Binder design against a Micrococcales M15 family metallopeptidase

A phenylalanine at the end of a short helix is the landmark of this site on an M15 family metallopeptidase from Micrococcales. The starting binder, a helical protein of 63 residues, lies across it. All structures and outcomes here come from computer prediction, and real binding may differ.

Target sequence: MTNKARPLSPIDWQPDDLDTVDVSVNRDGERMRHDAAAALHDMDAAAQREVGQGIQIISGFRSYQRQQALYGTYERRDGQAAADRYSSRPGHSEHQTGLACDINETQPPCELCNEFAHTGLGTWLQQNSWRFGFVQRYETGQEQTTGYMEEAWHYRYVGVPLASWMRQHDVHTLEKVFGLPDAPDYLRP

Starting binder: DDDDDDEDEEISRRMAKMFKGMSKEVLRSLYRLYKEDRIDMSPTAKFVFIKELQKKGVIKKKE

Folding the sequences together gives this model.
């Protein structure tokens, strides 16, 4: 897990077990770690059966170099303060772990927007993603701890036992699970 | 400084209580993330985590 205070070490680390994600829509061949990819496949199948909606993956694994380019574009466009609210500095993105994904319905009216939380699929994920080992990483009201505003589309694989435990005990952040300090902002300008 | 030490001890006691309440399966899942995500816990939190993992047989005790 990463946050604004906790980059990956080494900072350009990447997983060695990336699989192409097999879900209803994967236009760009997005990848996740083997177990997360398998779990997302099963979650997609269940979403189709239970709410009639397939999952589209917009983003999975993102390398240090890709995050550097992406963040650099946002920083140049909007300035660092704005970019830090909605994107991660290179080495600080959970996407670099290969366990995070940005997901939508297959034909979203708005790509990666918080209105997703109120859709049939978005609501189903909030209630059921734990069954497949996924948690919403950035919930409403947790910005002081996670450093990010709500991201209704951003799900993190943690495995079924831990996801179930977090839901049962009303634990909303990985920071609290590991006894880590709140990370509201970067330690360095 | 004394205030920082007291806060660290309180966090460690809370973490020990939380880990003690976790099943072996939950602790395995947590240990997998700890290893795969390369989580850098505080030394005190890590100590209580490792002790509970050993106690519940998730990892081996040193002989």
């Amino acid at each position: 897990m990463t946050n604004k205070a906790r980059p990956l070490s080494p900072i350009d680390w990447q997983p060695d077990d990336l699989d192409t994600v097999d879900v209803s829509v994967n236009r760009d061949g997005e990848r996740m770690r083997h177990d997360a990819a398998a779990a997302l496949h099963d979650m997609d199948a269940a979403a189709q059966r239970e709410v009639g909606q397939g999952i589209q993956i917009i983003s999975g694994f993102r390398s240090y170099q890709r995050q550097q380019a992406l963040y650099g574009t946002y920083e140049r466009r909007d300035g660092q303060a704005a970019a830090d609210r909605y994107s991660s500095r290179p080495g600080h993105s959970e996407h670099q772990t290969g366990l995070a994904c940005d997901i939508n319905e297959t034909q979203p009216p708005c790509e990666l927007c918080n209105e997703f939380a109120h859709t049939g699929l978005g609501t189903w994920l909030q209630q059921n993603s734990w069954r497949f080992g996924f948690v919403q990483r950035y919930e409403t009201g947790q910005e002081q701890t996670t450093g990010y505003m709500e991201e209704a589309w951003h799900y993190r694989y943690v495995g079924v036992p831990l996801a179930s435990w977090m839901r049962q005990h009303d634990v909303h952040t990985l920071e609290k699970v590991f006894g880590l300090p709140d990370a509201p902002d970067y330690l360095r300008p | 400084d004394d205030d920082d030490d007291d806060e660290d001890e309180e966090i460690s006691r809370r973490m020990a209580k939380m880990f003690k309440g976790m099943s072996k399966e939950v602790l395995r899942s947590l240990y997998r993330l700890y290893k795969e995500d390369r989580i850098d816990m505080s030394p005190t939190a890590k100590f209580v985590f490792i002790k509970e993992l050993q106690k519940k047989g998730v990892i081996k005790k040193k002989e």

That phenylalanine is the target's Phe178, in a nonpolar patch with Val158, Pro161, Leu162, Trp165 and Val177. The binder's first two helices cover the patch, and the end of the second, with the following loop, reaches the target's Met1, Ser9, Trp13 and Arg156. Each mutant is built on the running best, initially the starting binder.

The first mutant is I11H/L30F. Ile11 in the first helix grazes target Gly179, while Leu30 in the second rests against target Leu162, Val177 and Phe178. The binder's predicted grip is greatly loosened. Both new residues keep those partners, but binder Met15 loses target Phe178, suggesting that the rigid ring may crowd the patch.

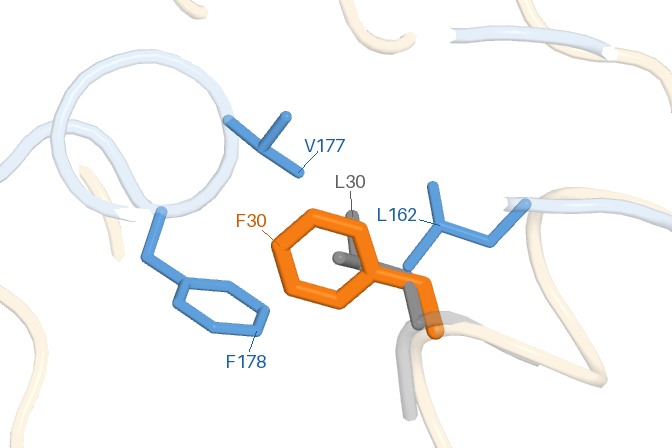
L30F beside target Leu162, Val177 and Phe178, with the old side chain gray, the new one orange and target residues blue. These views use one predicted model apiece and draw its polar contacts as dashes; the description keeps to bonds found in a majority of the models.

In M15E/R32F/R38K, first-helix Met15 lies on target Phe178 and Gly179, Arg32 has no lasting contact, and loop residue Arg38 touches target Trp13 and hydrogen-bonds to the Ser9 backbone. This mutant is predicted to bind far more weakly than the running best. Glu15 loses Phe178, Lys38 loses the hydrogen bond and Phe32 finds no partner. A carboxylate beside a nonpolar patch is one plausible cost.

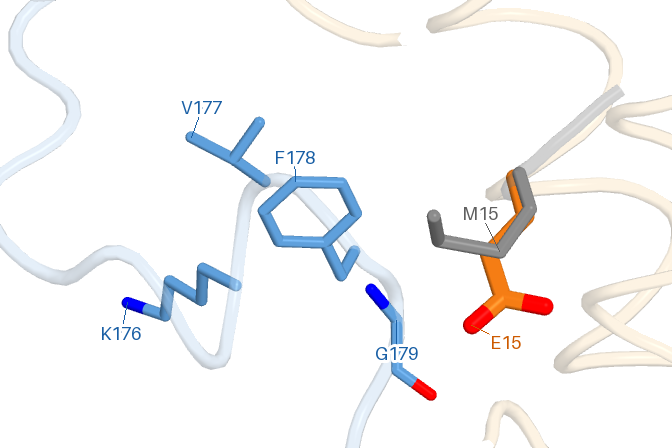
M15E with target Lys176, Val177, Phe178 and Gly179.

L30W alone replaces the leucine facing target Leu162, Val177 and Phe178. The modelled interface is plausibly much less stable. No reliable binding arrangement emerges, probably because the indole is too big to fit.

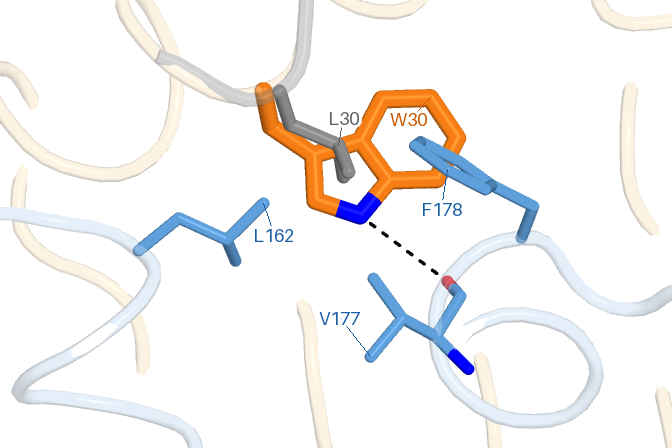
L30W with target Leu162, Val177 and Phe178.

L30A trims the same leucine to a methyl group. Predicted affinity rises, and this becomes the running best. Of the three target partners, Ala30 keeps only Phe178, but binder Asp37 now reaches target Leu99 and the binder's Glu36 backbone hydrogen-bonds to target Arg33. A small side chain may let the whole helix settle better.

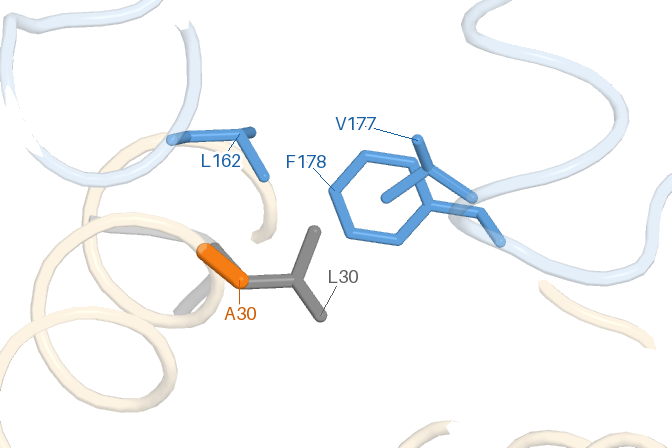
L30A with target Leu162, Val177 and Phe178.

M18L/V26R/L33K alters three nonpolar contacts: first-helix Met18 on target Trp165 and Val177, and second-helix Val26 and Leu33, on target Pro161 and Trp165 and on Val158 and Phe178 respectively. It leaves the computed hold far looser, and the binder cannot be placed with confidence. Burying two positive charges in the patch is the likely problem.

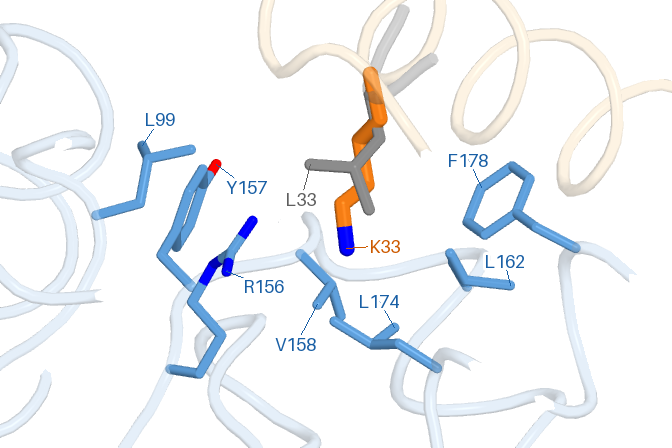
L33K, laid onto the earlier design's pose, with target residues including Val158, Leu162, Leu174 and Phe178.

The binder is next altered by A30M/F49H. Ala30 touches target Phe178, which third-helix Phe49 only brushes. The expected grip slackens sharply. Met30 regains the leucine's partners, His49 makes no stable contact, and binder Asp37 loses target Met1. Crowding at position 30 would again fit, though His49 may share the cost.

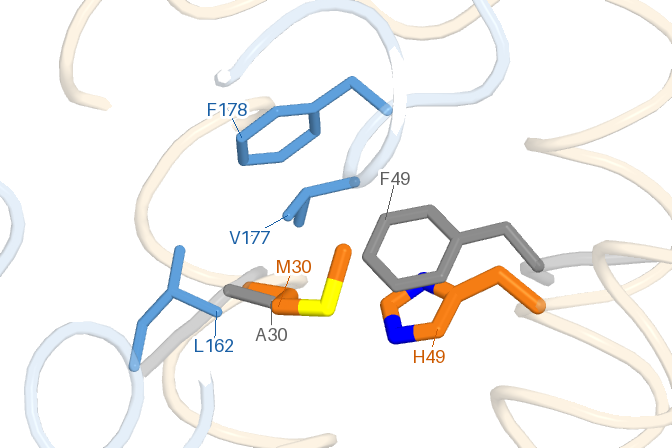
A30M/F49H with target Leu162, Val177 and Phe178.

M22I/D40Y/A45Q changes loop residue Met22, which rests on target Trp165, loop residue Asp40, which skims target Arg6 and Leu180, and third-helix Ala45, just touching target Phe178 and Gly179. The mutant is a much weaker binder in the prediction. Its position on the target is uncertain, so contacts cannot identify the cause.

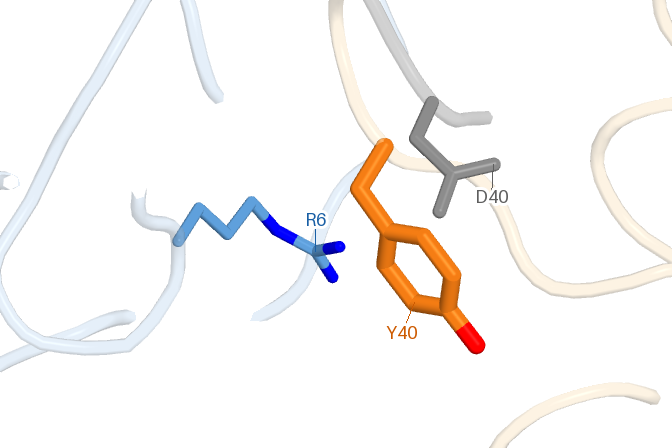
D40Y with target Arg6.

E25Q removes the charge from a second-helix residue lying against target Pro161. The predicted interface is plausibly as stable as before, and the change is not kept. Gln25 touches the proline only lightly, and the charge seems to matter little.

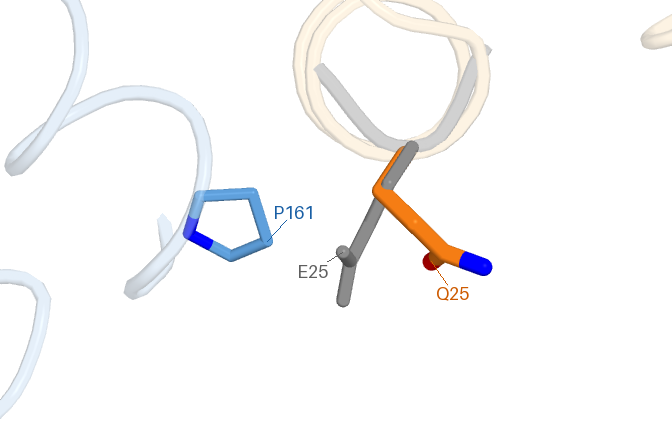
E25Q with target Pro161.

D5T/M18L pairs a change at Asp5, which has no regular target contact, with one at Met18, on target Trp165 and Val177. Computed affinity rises, and both changes join the running best. Thr5 stays clear of the target, Leu18 keeps only Trp165, and binder Phe49 now settles on target Phe178. The less flexible leucine may fit more neatly, but its effect is not isolated.

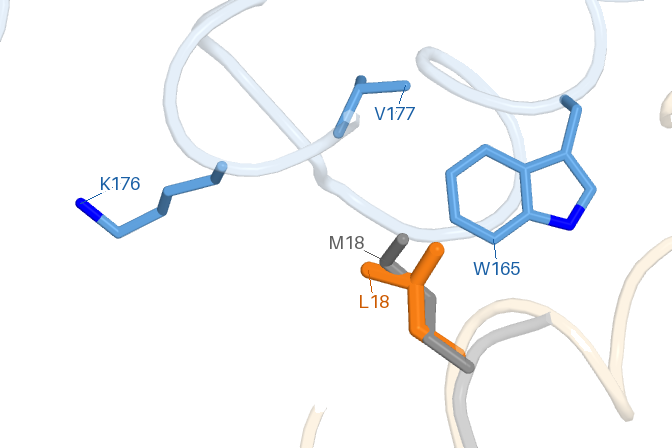
M18L with target Trp165, Lys176 and Val177.

E25L/D37Y replaces Glu25, on target Pro161, and Asp37 at the end of the second helix. Asp37 forms a salt bridge with target Arg156, hydrogen-bonds to the Met1 backbone and touches Met1 and Leu99. The predicted hold is left much looser. Leu25 keeps the proline, while Tyr37 lies against target Trp13, Thr97 and Leu99 and hydrogen-bonds to Arg33. These contacts apparently cannot replace the lost salt bridge and Met1 bonds.

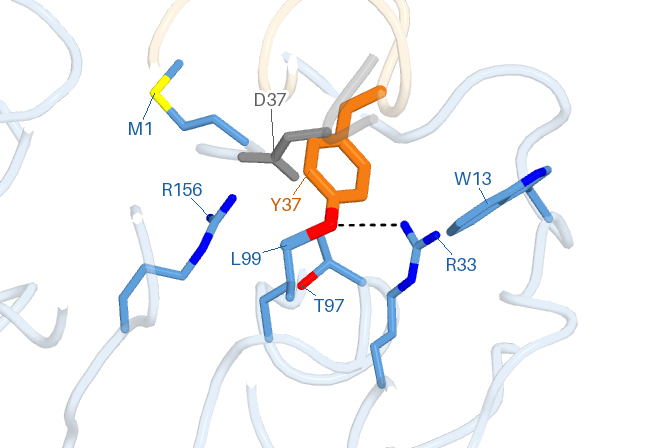
D37Y with target Met1, Trp13, Arg33, Thr97, Leu99 and Arg156.

In D6P/F19Y/I39V, first-helix Asp6 has no settled contact, Phe19 in the same helix grazes target Val177, and loop residue Ile39 lies on target Met1 and Phe178. The modelled grip tightens, and all three changes are carried forward. Pro6 stays off the target, Val39 keeps both partners, and Tyr19 hydrogen-bonds to the Val177 backbone. Binder Tyr34 also gains target Phe178 as Ala30 leaves it. The new hydrogen bond is a plausible contributor, though credit cannot be divided.

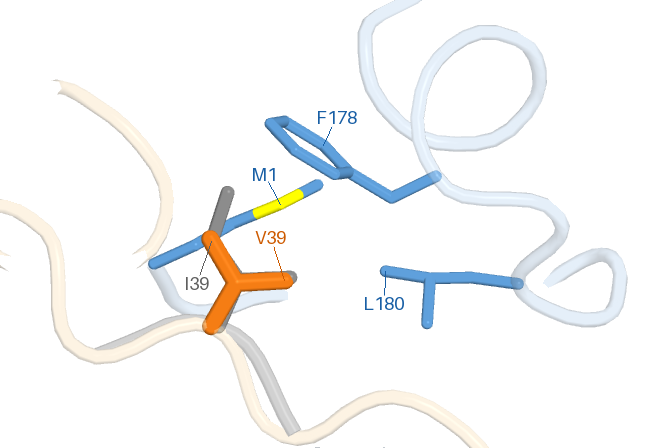
I39V with target Met1, Phe178 and Leu180.

L18W/L33M/D40P changes Leu18 on target Trp165, Leu33 on target Val158 and Phe178, and Asp40 near target Arg6 and Leu180. This mutant is expected to bind far more weakly than the running best. Trp18 adds target Val171 and Lys176, Met33 adds Leu174, and Pro40 rests on Arg6. However, binder Ser29 loses its hydrogen bond to the target's Leu162 backbone, and binder Ala30 and Tyr34 lose Leu162 and Phe178 respectively. Added bulk may shift the second helix.

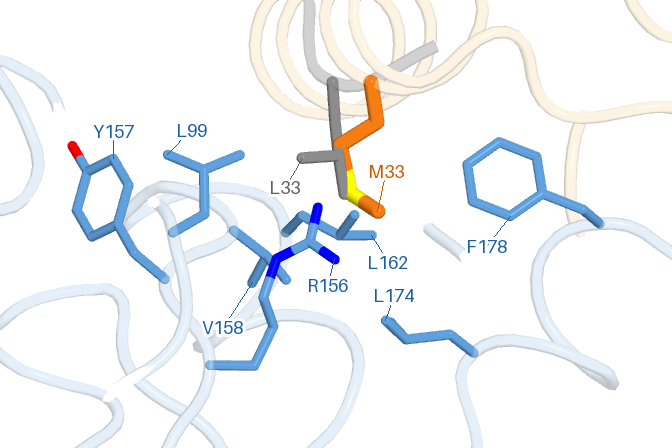
L33M with target residues including Val158, Leu162, Leu174 and Phe178.

R38M replaces the arginine that touches target Trp13 and bonds to the Ser9 backbone. The computed interface is plausibly just as stable, and the running best stands. Met38 keeps Trp13 without the hydrogen bond, suggesting that the arginine's nonpolar stem does the useful work.

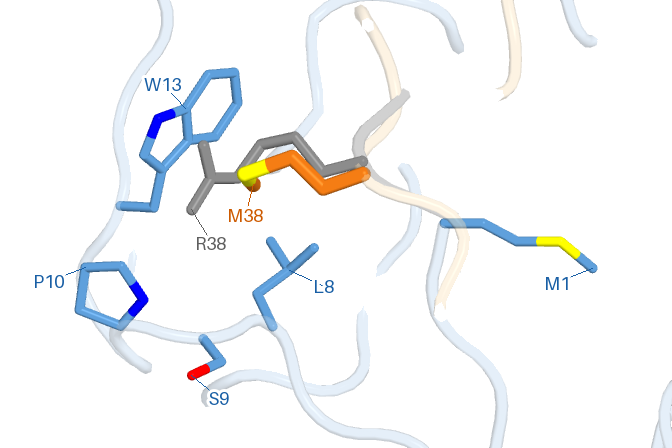
R38M with target Met1, Leu8, Ser9, Pro10 and Trp13.

M15R/D37E/R38K involves Met15 on target Phe178 and Gly179, Asp37 on target Met1, Leu99 and Arg156, and Arg38 on target Ser9 and Trp13. Predicted affinity falls steeply. Arg15 bonds to the target's Lys176 backbone but loses Phe178, Glu37 keeps the salt bridge but loses Leu99, and Lys38 loses Trp13. Each gives up a nonpolar contact, so any could contribute.

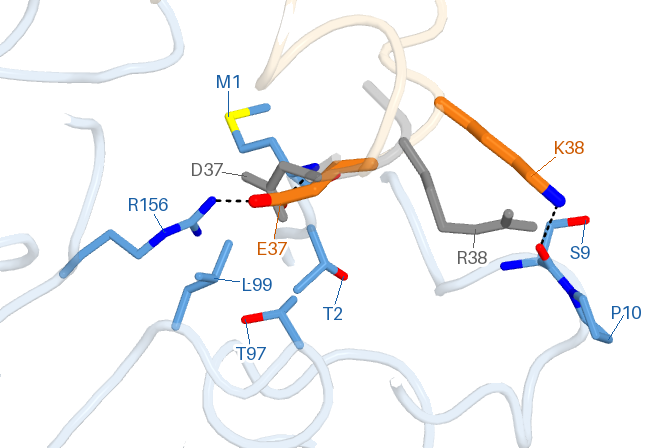
D37E/R38K with target residues including Met1, Ser9, Leu99 and Arg156.

Y34W/D40E enlarges second-helix Tyr34, on target Phe178, and Asp40, at the fringe by target Arg6 and Leu180. It leaves the modelled hold looser. Trp34 keeps Phe178 and Glu40 also brushes target Ser9, while binder Ser29 switches its hydrogen bond from target Leu162 to Val158. That switch also occurs with R38M at no apparent cost, so the contacts explain little.

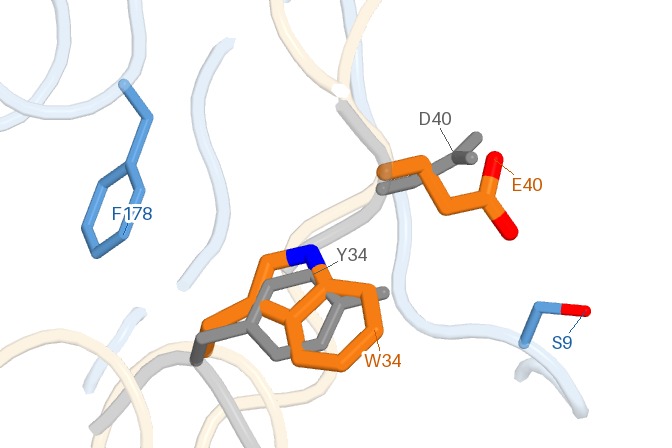
Y34W/D40E with target Ser9 and Phe178.

D1E/V39A alters the binder's first residue, which has no steady partner, and Val39, on target Met1 and Phe178. The predicted grip is greatly loosened. Glu1 remains free, and Ala39 gains a backbone hydrogen bond with Met1 but loses Phe178, as does binder Tyr34. Alanine is probably too short to bridge the two target residues.

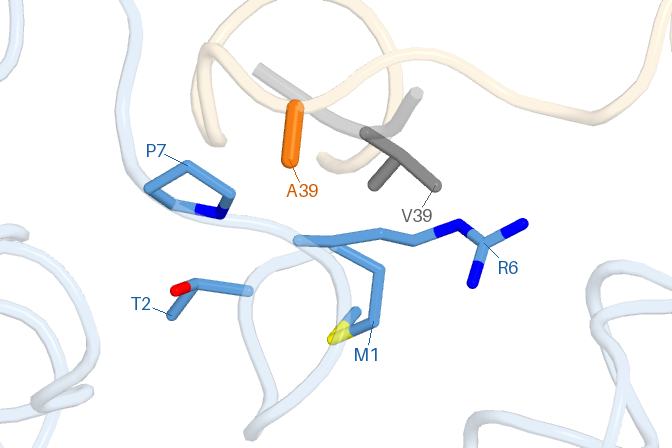
V39A, with the old binder laid onto the new pose, beside target Met1, Thr2, Arg6 and Pro7.

D1E/L18F combines the same terminal change with one at Leu18, on target Trp165. It is a weaker predicted binder than the running best. Phe18 adds target Val171, Lys176 and Val177, yet binder Ala30 loses target Leu162 and binder Tyr34 loses target Phe178. As with tryptophan, a ring here may disturb the neighbouring helix.

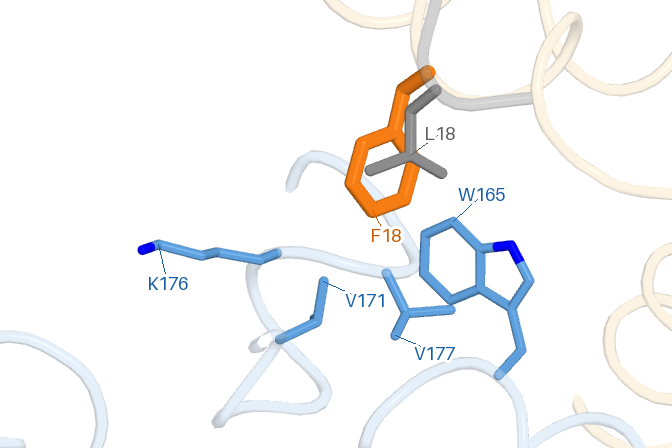
L18F with target Trp165, Val171, Lys176 and Val177.

D1M/S29L changes the free first residue and second-helix Ser29, which nestles against target Pro161 and Leu162 and bonds to the latter's backbone. The modelled interface is plausibly far less stable. Leu29 keeps only Pro161, and the binder's Ala30, Glu36 and Asp37 each lose a contact. Leucine lacks the hydroxyl and is probably too large for so close an approach.

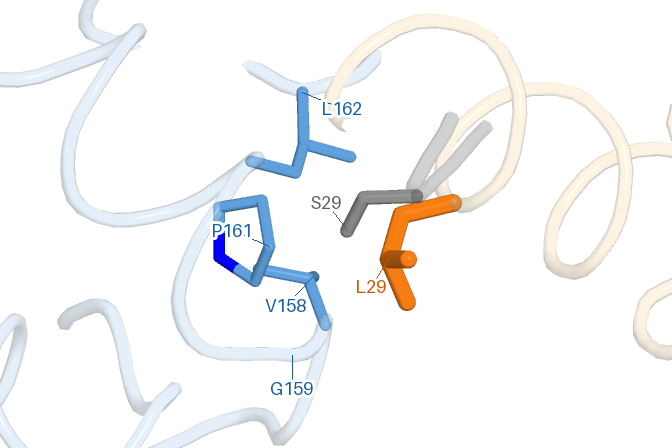
S29L with target Val158, Gly159, Pro161 and Leu162.

The best design overall carries D5T/D6P/M18L/F19Y/L30A/I39V. It is predicted to bind far better than the start, with a confidently modelled interface.

Final binder: DDDDTPEDEEISRRMAKLYKGMSKEVLRSAYRLYKEDRVDMSPTAKFVFIKELQKKGVIKKKE

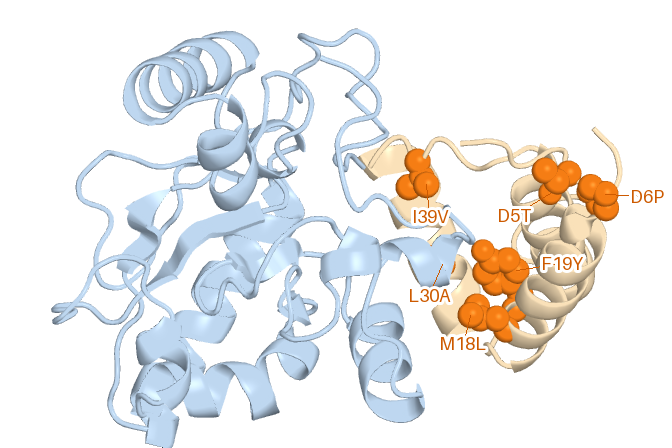
The final complex, with the target pale blue, the binder pale orange and side chains that differ from the start as orange spheres.

The predictions favor a binder that surrounds target Phe178 with nonpolar or aromatic side chains, here Met15, Leu33, Tyr34, Val39, Met41 and Phe49, and covers target Trp165 with aliphatic ones, here Leu18, Met22 and Val26. Beside target Leu162 they favor small residues: alanine at binder position 30, the only gain isolated by a single change, and a hydrogen-bonding serine at 29. The favored polar anchors are Asp37, for target Arg156 and Met1, and possibly Tyr19, for the target's Val177 backbone. Binder positions 25 and 38 each tolerate losing their charge. The predictions argue against bulk at 30 and, less directly because those changes came in groups, against bulk at 29, rings at 18, charges at 15, 26 or 33, and alanine at 39.